# Shaping a nanobody against the helices of MntR

The target was MntR, a manganese-dependent transcriptional regulator from Cytobacillus: MIPIRIKRYILEIYILQEAHGYAAISGIAKAVKVTASAASKMAGKLKEDGYIYFQPYGTVTLTKHGADLGKKLFQDHQVLMEFYQIIGVEEKQIRQKVREAEMHLGSEVIFKIKSFIEKHKKNA

The starting binder was a 116-residue nanobody: QLQLVESGGGLVQAGGSMRLSCAASGTISSYLMGWHRQAPGKQRELVAKILIEYTGYDDSVKGRFTISRDNTKNTVYLQMNSLKVEDTAVYYCAATVFDNDPTTYWGQGTQVTVSS

In silico complex, binder last:
């Protein structure tokens, strides 16, 4: 079972990498809402665990293992973003509400939410 | 099947401004949205992209172009300022869907012509 804290880092690194082509420690720290020192320390652990390539003061990139996990987590993120829009969560709150829920719902629940969204589109 | 329709192109003098719009047929809030351009005889190149709140730009347009989106209207914009003759191209809207087999959807393009 991968710790939620590791999943949070991998998801945010994945998003930054898709958005910019790389992830800097300062960007990761901002995205995860931690200090740069804490982000740098966690990056060392993520490298040891085989999730990222990392050089001190350099950029972070995902390994294949890290990218596979990041992609899965981002797919879950996208499902919840769309779900909250459909059920009428206020647009400026959606990202925060998704962030609060996405690591806690589990794959089965998120898959059922995805199925609901697809059925909703067919019936609308 | 997501459909994308660009608008707002046309003729503009160098130094001028223009805003392109890309209307999507569905929800785009979590997609990687982008603007690409293709000048005559050249390859299509990325100009700007937006994913969630994060934006990225080609160096040739940084400080002059701004990508944005309105998720409630399923629309992406490209604000182009301080236009140069070399910005002349067909501009395409693109959306990348992150599924098991990532797919990029393209609009038909809109011509931007910058005259000196």
């Amino acid at each position: 079972m991968i710790p939620i804290r590791i999943k949070r880092y991998i998801l945010e690194i994945y998003i930054l990498q898709e958005a910019h082509g790389y992830a800097a420690i300062s960007g990761i720290a901002k995205a995860v809402k931690v200090t740069a020192s804490a982000a740098s320390k966690m990056a060392g652990k993520l490298k040891e665990d085989g999730y990222i390539y990392f050089q001190p003061y350099g950029t972070v990139t995902l390994t294949k293992h890290g990218a596979d996990l990041g992609k899965k987590l981002f797919q879950d993120h996208q499902v919840l973003m769309e779900f909250y829009q459909i059920i009428g969560v206020e647009e400026k709150q959606i990202r925060q509400k998704v962030r609060e829920a996405e690591m806690h719902l589990g794959s089965e629940v998120i898959f059922k939410i995805k199925s609901f969204i697809e059925k909703h589109k067919k019936n609308a | 099947q997501l459909q994308l329709v660009e608008s707002g192109g046309g003729l503009v003098q160098a130094g001028g401004s223009m805003r392109l719009s890309c209307a999507a047929s569905g929800t785009i809030s979590s997609y990687l949205m982008g603007w690409h351009r293709q000048a005559p005889g050249k390859q299509r190149e990325l100009v700007a992209k937006i994913l969630i709140e994060y934006t990225g730009y080609d160096d040739s347009v940084k400080g002059r172009f701004t990508i944005s989106r309105d998720n409630t209207k399923n629309t992406v914009y490209l604000q182009m300022n301080s236009l140069k003759v070399e910005d002349t191209a067909v501009y395409y809207c693109a959306a990348t869907v992150f599924d098991n087999d990532p797919t990029t959807y393209w609009g038909q393009g809109t011509q931007v012509t910058v005259s000196s």

The site lay on MntR's helices. One patch, running from Ile15 to His20 and including the acidic Glu18, faced mainly the nanobody's CDR2 loop. A second, around MntR's Phe74, Gln78 and Gln85, met CDR1 and CDR3, while the target's Glu91 and Arg95 offered further charged partners. Numbering is sequential along each chain, with no antibody scheme applied.

Every structure and every effect on binding described here was computed, and none was measured in an experiment.

## CDR1, CDR2 and the patch around MntR's Ala19

The first mutant had methionine in place of Thr27 in CDR1, and it was predicted to leave binding about the same. Threonine had rested against the target's Gln85, and the longer methionine also reached Glu82 and Ile86. The extra reach brought no clear benefit, so the starting design stayed.

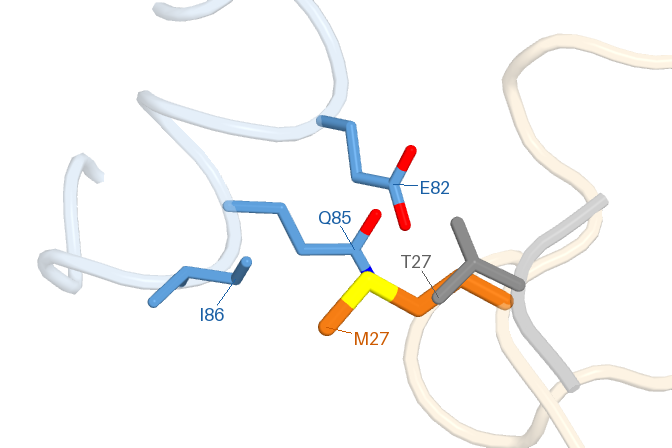
Methionine (orange) in place of the binder's Thr27 (gray), with the target's Glu82, Gln85 and Ile86 in blue. These views use one predicted model apiece and draw its polar contacts as dashes; only those that persist from model to model count as bonds in the text.

Valine in place of Tyr54 in CDR2 was predicted to impair binding severely. The tyrosine had lain across the target's Ile15, Leu16, Ala19 and His20, a span that a short, branched side chain probably could not cover. The mutant could not be placed reliably on MntR.

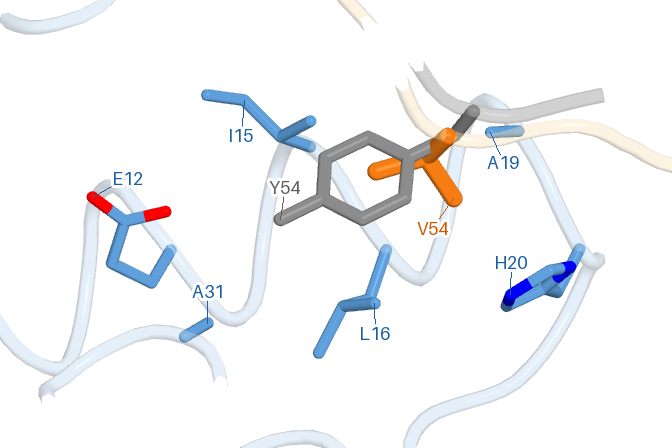
Valine in place of Tyr54, with the target's Ile15, Leu16, Ala19 and His20.

Glutamine in place of Leu51 in CDR2, together with tryptophan in place of Phe98 in CDR3, was predicted to diminish binding greatly. Both original residues had touched the target's Glu18 and Phe74, and the leucine also met Ile15 and Ala19. Added polarity or bulk may have disturbed this shared patch, but no dependable arrangement emerged to show which.

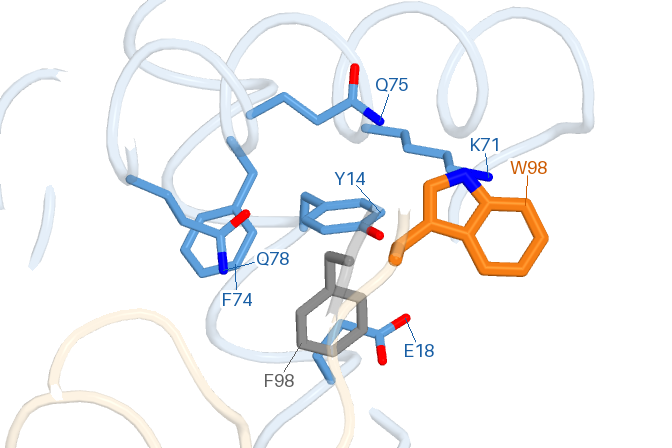
Tryptophan in place of Phe98, overlaid on the earlier design's pose near the target's Glu18, Phe74 and Gln78.

In CDR1, serine in place of Thr27 and tyrosine in place of Ser30 were together predicted to impair binding. Thr27 had touched the target's Gln85, while Ser30 had nestled against Gln78 and Met81, its backbone hydrogen-bonded to the glutamine. A ring may have been too large there, although the mutant's position on the target was uncertain.

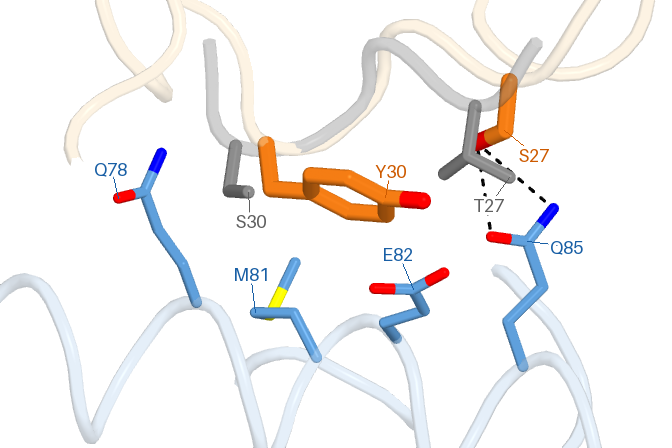
Tyrosine in place of Ser30 and serine in place of Thr27, with the target's Gln78, Met81 and Gln85.

The next mutant combined valine in place of Ile52 with methionine in place of Tyr54, and was predicted to diminish binding sharply. Ile52 had leaned on the target's Ile15 and Arg95, and the new contacts could not be modelled with confidence. Losing the tyrosine was a plausible cause, given the earlier result at that position, but the shorter residue 52 may have contributed.

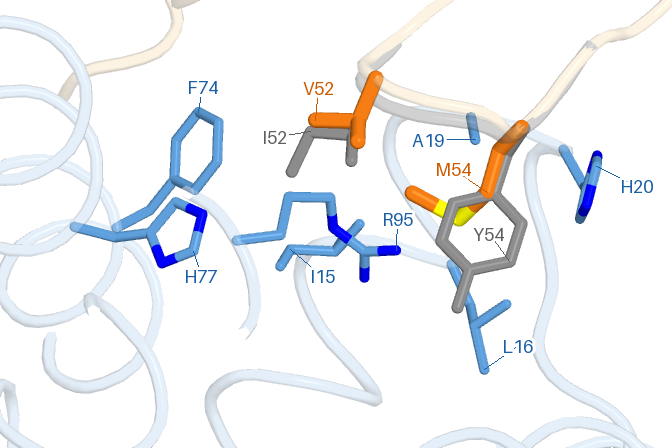
Methionine in place of Tyr54 and valine in place of Ile52, overlaid on the earlier pose near the target's Ile15, His20 and Arg95.

## Around MntR's Glu18, Gln78 and Arg95

Three substitutions came together: asparagine in place of Tyr31 and lysine in place of Leu32 in CDR1, and threonine in place of Phe98 in CDR3. They were predicted to improve binding, and this became the best design so far. Where leucine had only grazed the target's Glu18, the positively charged lysine formed a salt bridge, an appealing explanation that was not tested alone. Residue 31 still just brushed the target's Gln78, the smaller Thr98 kept its packing only with Phe74, and the binder's Ser30 lost touch with Met81.

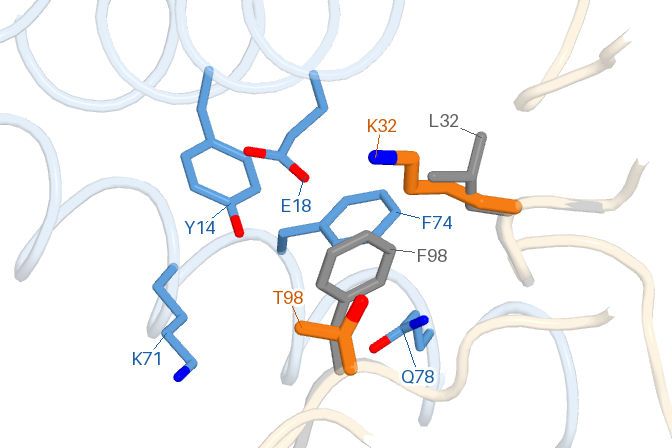
Threonine in place of Phe98 and lysine in place of Leu32, with the target's Glu18, Phe74 and Gln78.

On that background, methionine in place of Thr27 and methionine in place of Asp99 were predicted to boost binding, and both were carried forward. In CDR3, Asp99 had offered a backbone hydrogen bond to the target's Lys71. Met99 bonded to Gln75 instead and laid its flexible, nonpolar side chain against the target's Gln78, Val79 and Lys114. Met27 added the target's Gln85 to an existing contact with Glu82. Since Met27 alone had made little difference in the starting design, Met99 seemed the likelier contributor, though it was never isolated.

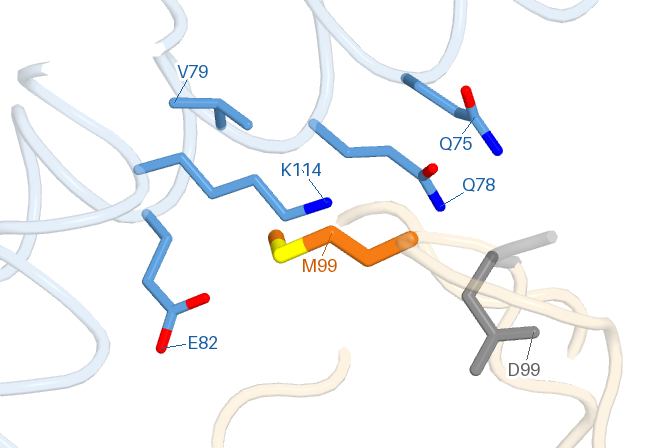
Methionine in place of Asp99, with the old binder overlaid on the new pose near the target's Gln75, Gln78, Val79 and Lys114.

Isoleucine in place of Leu51 and lysine in place of Glu53, both in CDR2, were predicted to impair binding greatly. The isoleucine kept contact with the target's Glu18 and Ala19 and added Phe74. Glu53, however, had formed a salt bridge with the target's Arg95, and lysine put a positive charge beside that arginine. Turning attraction into repulsion was the more probable cause.

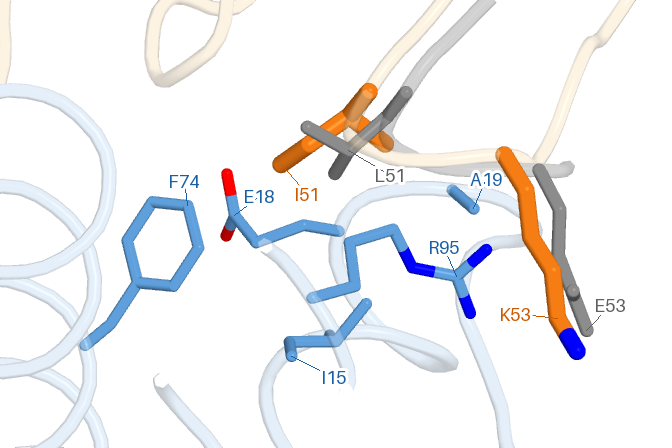
Isoleucine in place of Leu51 and lysine in place of Glu53, with the target's Glu18, Ala19, Phe74 and Arg95.

With serine in place of Asn100 in CDR3, the mutant was predicted to diminish binding. Asparagine had skimmed the target's Gln75 and Lys114, and serine made equally faint contact with Lys71 and Gln75. The cost may have been indirect, because the binder's neighboring Met99 came away from the target's Gln78.

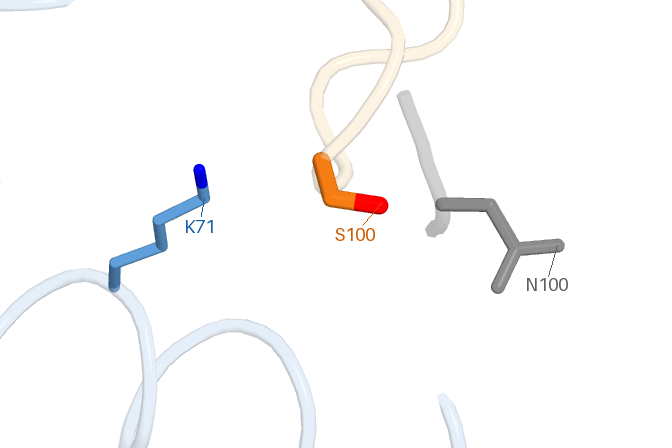
Serine in place of Asn100, with the old binder overlaid on the new pose near the target's Lys71.

Aspartate in place of Asn31 in CDR1 was predicted to impair binding. Neither residue did more than brush the target's Gln78, but the binder's Lys32 lost its salt bridge to Glu18. A negative charge next door may have drawn the lysine away or repelled the glutamate.

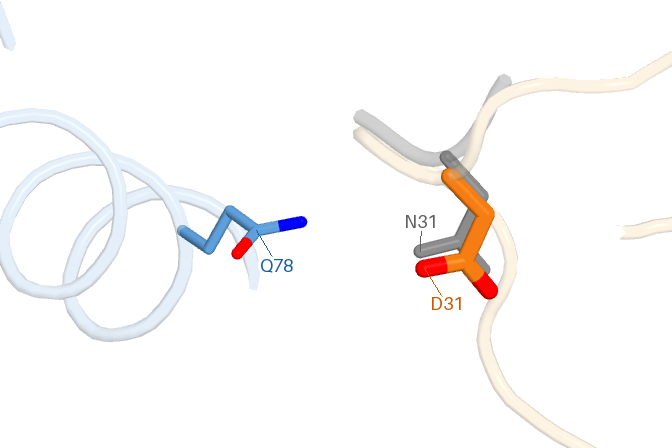
Aspartate in place of Asn31, with the target's Gln78.

## From MntR's Ile15 across to Met81

Tryptophan in place of Lys49 and of Ile52 in CDR2, plus tyrosine in place of Asn100 in CDR3, was predicted to have little net effect on binding. Trp49 traded a hydrogen bond to the target's Ala19 backbone for packing against Ala19 and His20. Trp52 spread beyond the target's Arg95 to Ile15, Phe74, His77 and Met81, and Tyr100 reached its Tyr14 and Ala67. CDR1 also gained hydrogen bonds, but losses elsewhere, including the binder's Lys32 salt bridge, may have offset all this. The substitutions were not kept.

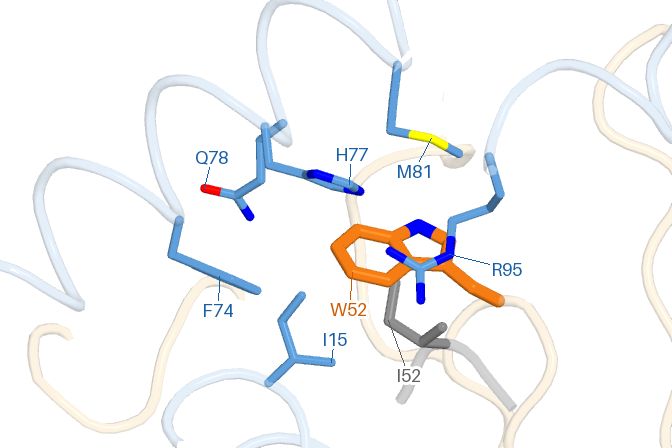
Tryptophan in place of Ile52, with the target's Ile15, Phe74, His77, Met81 and Arg95.

Phenylalanine in place of Tyr54 was predicted to diminish binding severely. The ring still covered the target's Ile15, Leu16, Ala19 and His20, so the contacts did not explain the drop. The two side chains differ only by a hydroxyl group, which suggested that an aromatic ring alone was not enough here.

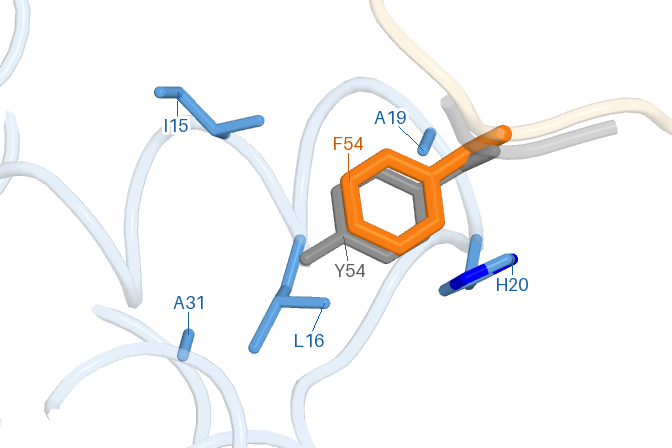
Phenylalanine in place of Tyr54, with the target's Ile15, Leu16, Ala19 and His20.

For threonine in place of Met27 combined with aspartate in place of Ser30, predicted binding was essentially unchanged. Residue 30 shifted from the target's Gln78 to His77 and Met81, hydrogen-bonding to the histidine and forming a salt bridge with Arg95. Meanwhile, residue 27 gave up the target's Gln85, and the binder's Thr98 and Met99 both let go of Gln78. Gains and losses apparently balanced, and the best design so far stood.

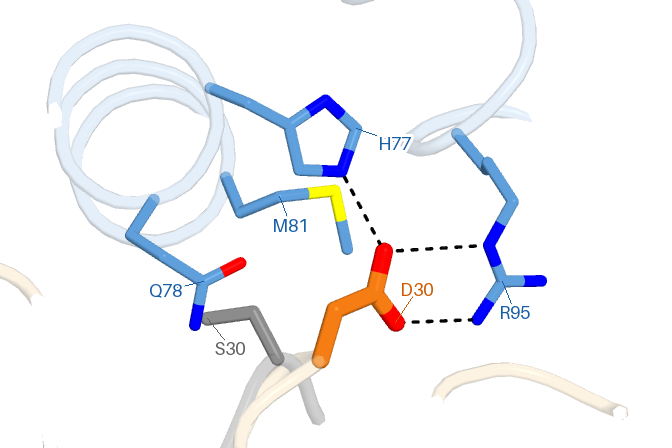
Aspartate in place of Ser30, with the target's His77, Gln78, Met81 and Arg95.

## The rim and center of the interface

Valine in place of Thr55 in CDR2, paired with serine in place of Asn100, was predicted to impair binding. Both positions lost their light contacts, the first with the target's His20 and the second with Gln75 and Lys114. The binder's Met99 also parted from Lys114. Ser100 had been unfavorable alone, so the valine was not necessarily to blame.

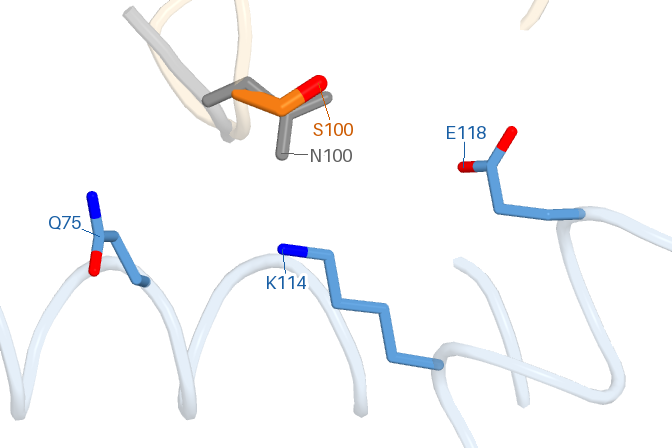
Serine in place of Asn100, with the target's Gln75, Lys114 and Glu118.

A mutant with arginine in place of Lys32, threonine in place of Lys49 and leucine in place of Thr98 was predicted to diminish binding. Arginine preserved the salt bridge to the target's Glu18 but not lysine's hydrogen bond to its backbone. Thr49 lost the bond to the target's Ala19, and Leu98 exchanged one with Gln78 for contact with Phe74. Shedding these polar links probably outweighed a new one from the binder's Asn100 to the target's Gln75.

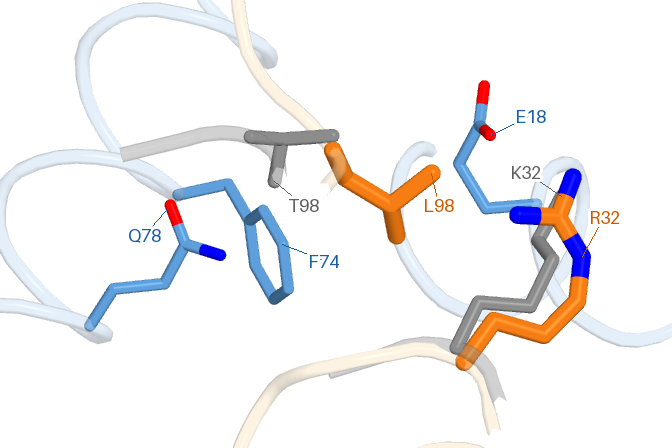
Leucine in place of Thr98 and arginine in place of Lys32, with the target's Glu18, Phe74 and Gln78.

Leucine in place of Lys32 and aspartate in place of Met99 restored two starting residues, and the pair was predicted to impair binding. Neither held a lasting contact, so their links to the target's Glu18 and to Gln75, Gln78, Val79 and Lys114 disappeared. This supported the value of Lys32, Met99 or both, without separating them.

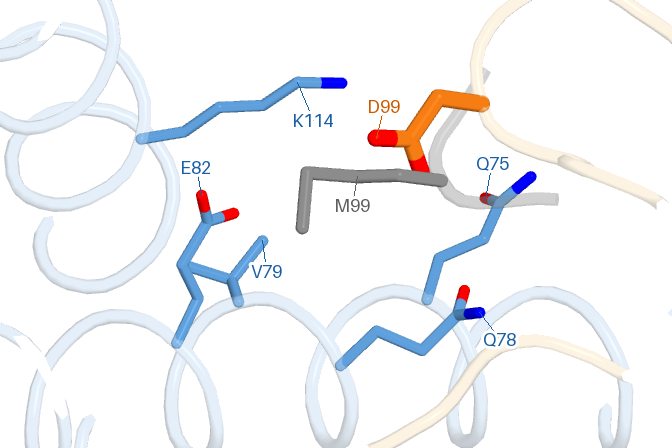
Aspartate in place of Met99, with the target's Gln75, Gln78, Val79 and Lys114.

Leucine in place of Ile52 in CDR2 was predicted to boost binding, and it was kept. In the best design so far, isoleucine had rested only on the target's Arg95, whereas leucine also reached Ile15. The two are the same size but branch at different carbons, so the gain probably came from a closer fit to that nonpolar neighbor.

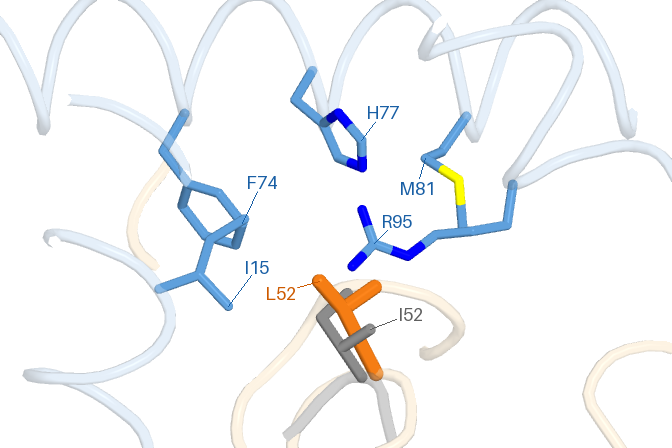
Leucine in place of Ile52, with the target's Ile15, Phe74, His77, Met81 and Arg95.

## The interface as a whole

The best design overall carried Met27, Asn31, Lys32, Leu52, Thr98 and Met99, which together were predicted to improve binding greatly over the start, with a confidently modelled interface.

Its sequence was: QLQLVESGGGLVQAGGSMRLSCAASGMISSNKMGWHRQAPGKQRELVAKILLEYTGYDDSVKGRFTISRDNTKNTVYLQMNSLKVEDTAVYYCAATVTMNDPTTYWGQGTQVTVSS

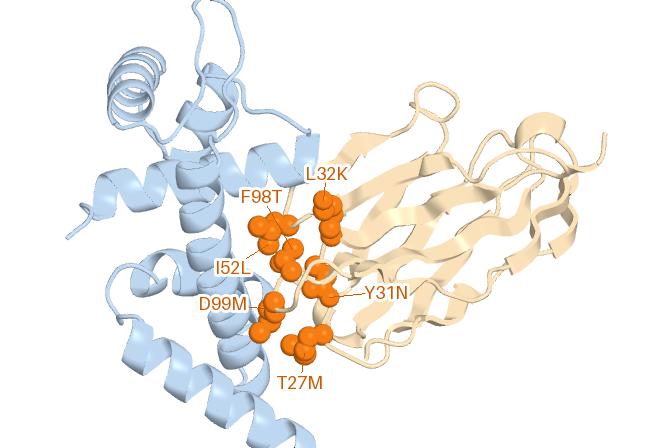
The final complex, with MntR in pale blue, the nanobody in pale orange and the side chains that differ from the start as orange spheres.

The predictions favored a CDR2 with tyrosine at 54 over MntR's Ile15 to His20 patch, leucine at 52 against its Ile15 and Arg95, and an acidic residue at 53 to pair with that arginine. With less certainty, because the evidence came from combined substitutions, they favored lysine at 32 for the target's Glu18 and methionine at 99 against its Gln78. The binder's Lys49 and Leu51 completed the contact around the target's Ala19, and framework residues Asn71 and Thr72 met its Glu91. Binder position 27 accepted either threonine or methionine.

The predictions argued against replacing the binder's Tyr54, even with phenylalanine, and against aspartate at 31, serine at 100 and probably a positive charge facing MntR's Arg95. Simply covering more surface brought no clear predicted gain. The favored binder matched the target's charges and fitted its nonpolar patches while leaving the neighboring salt bridges intact.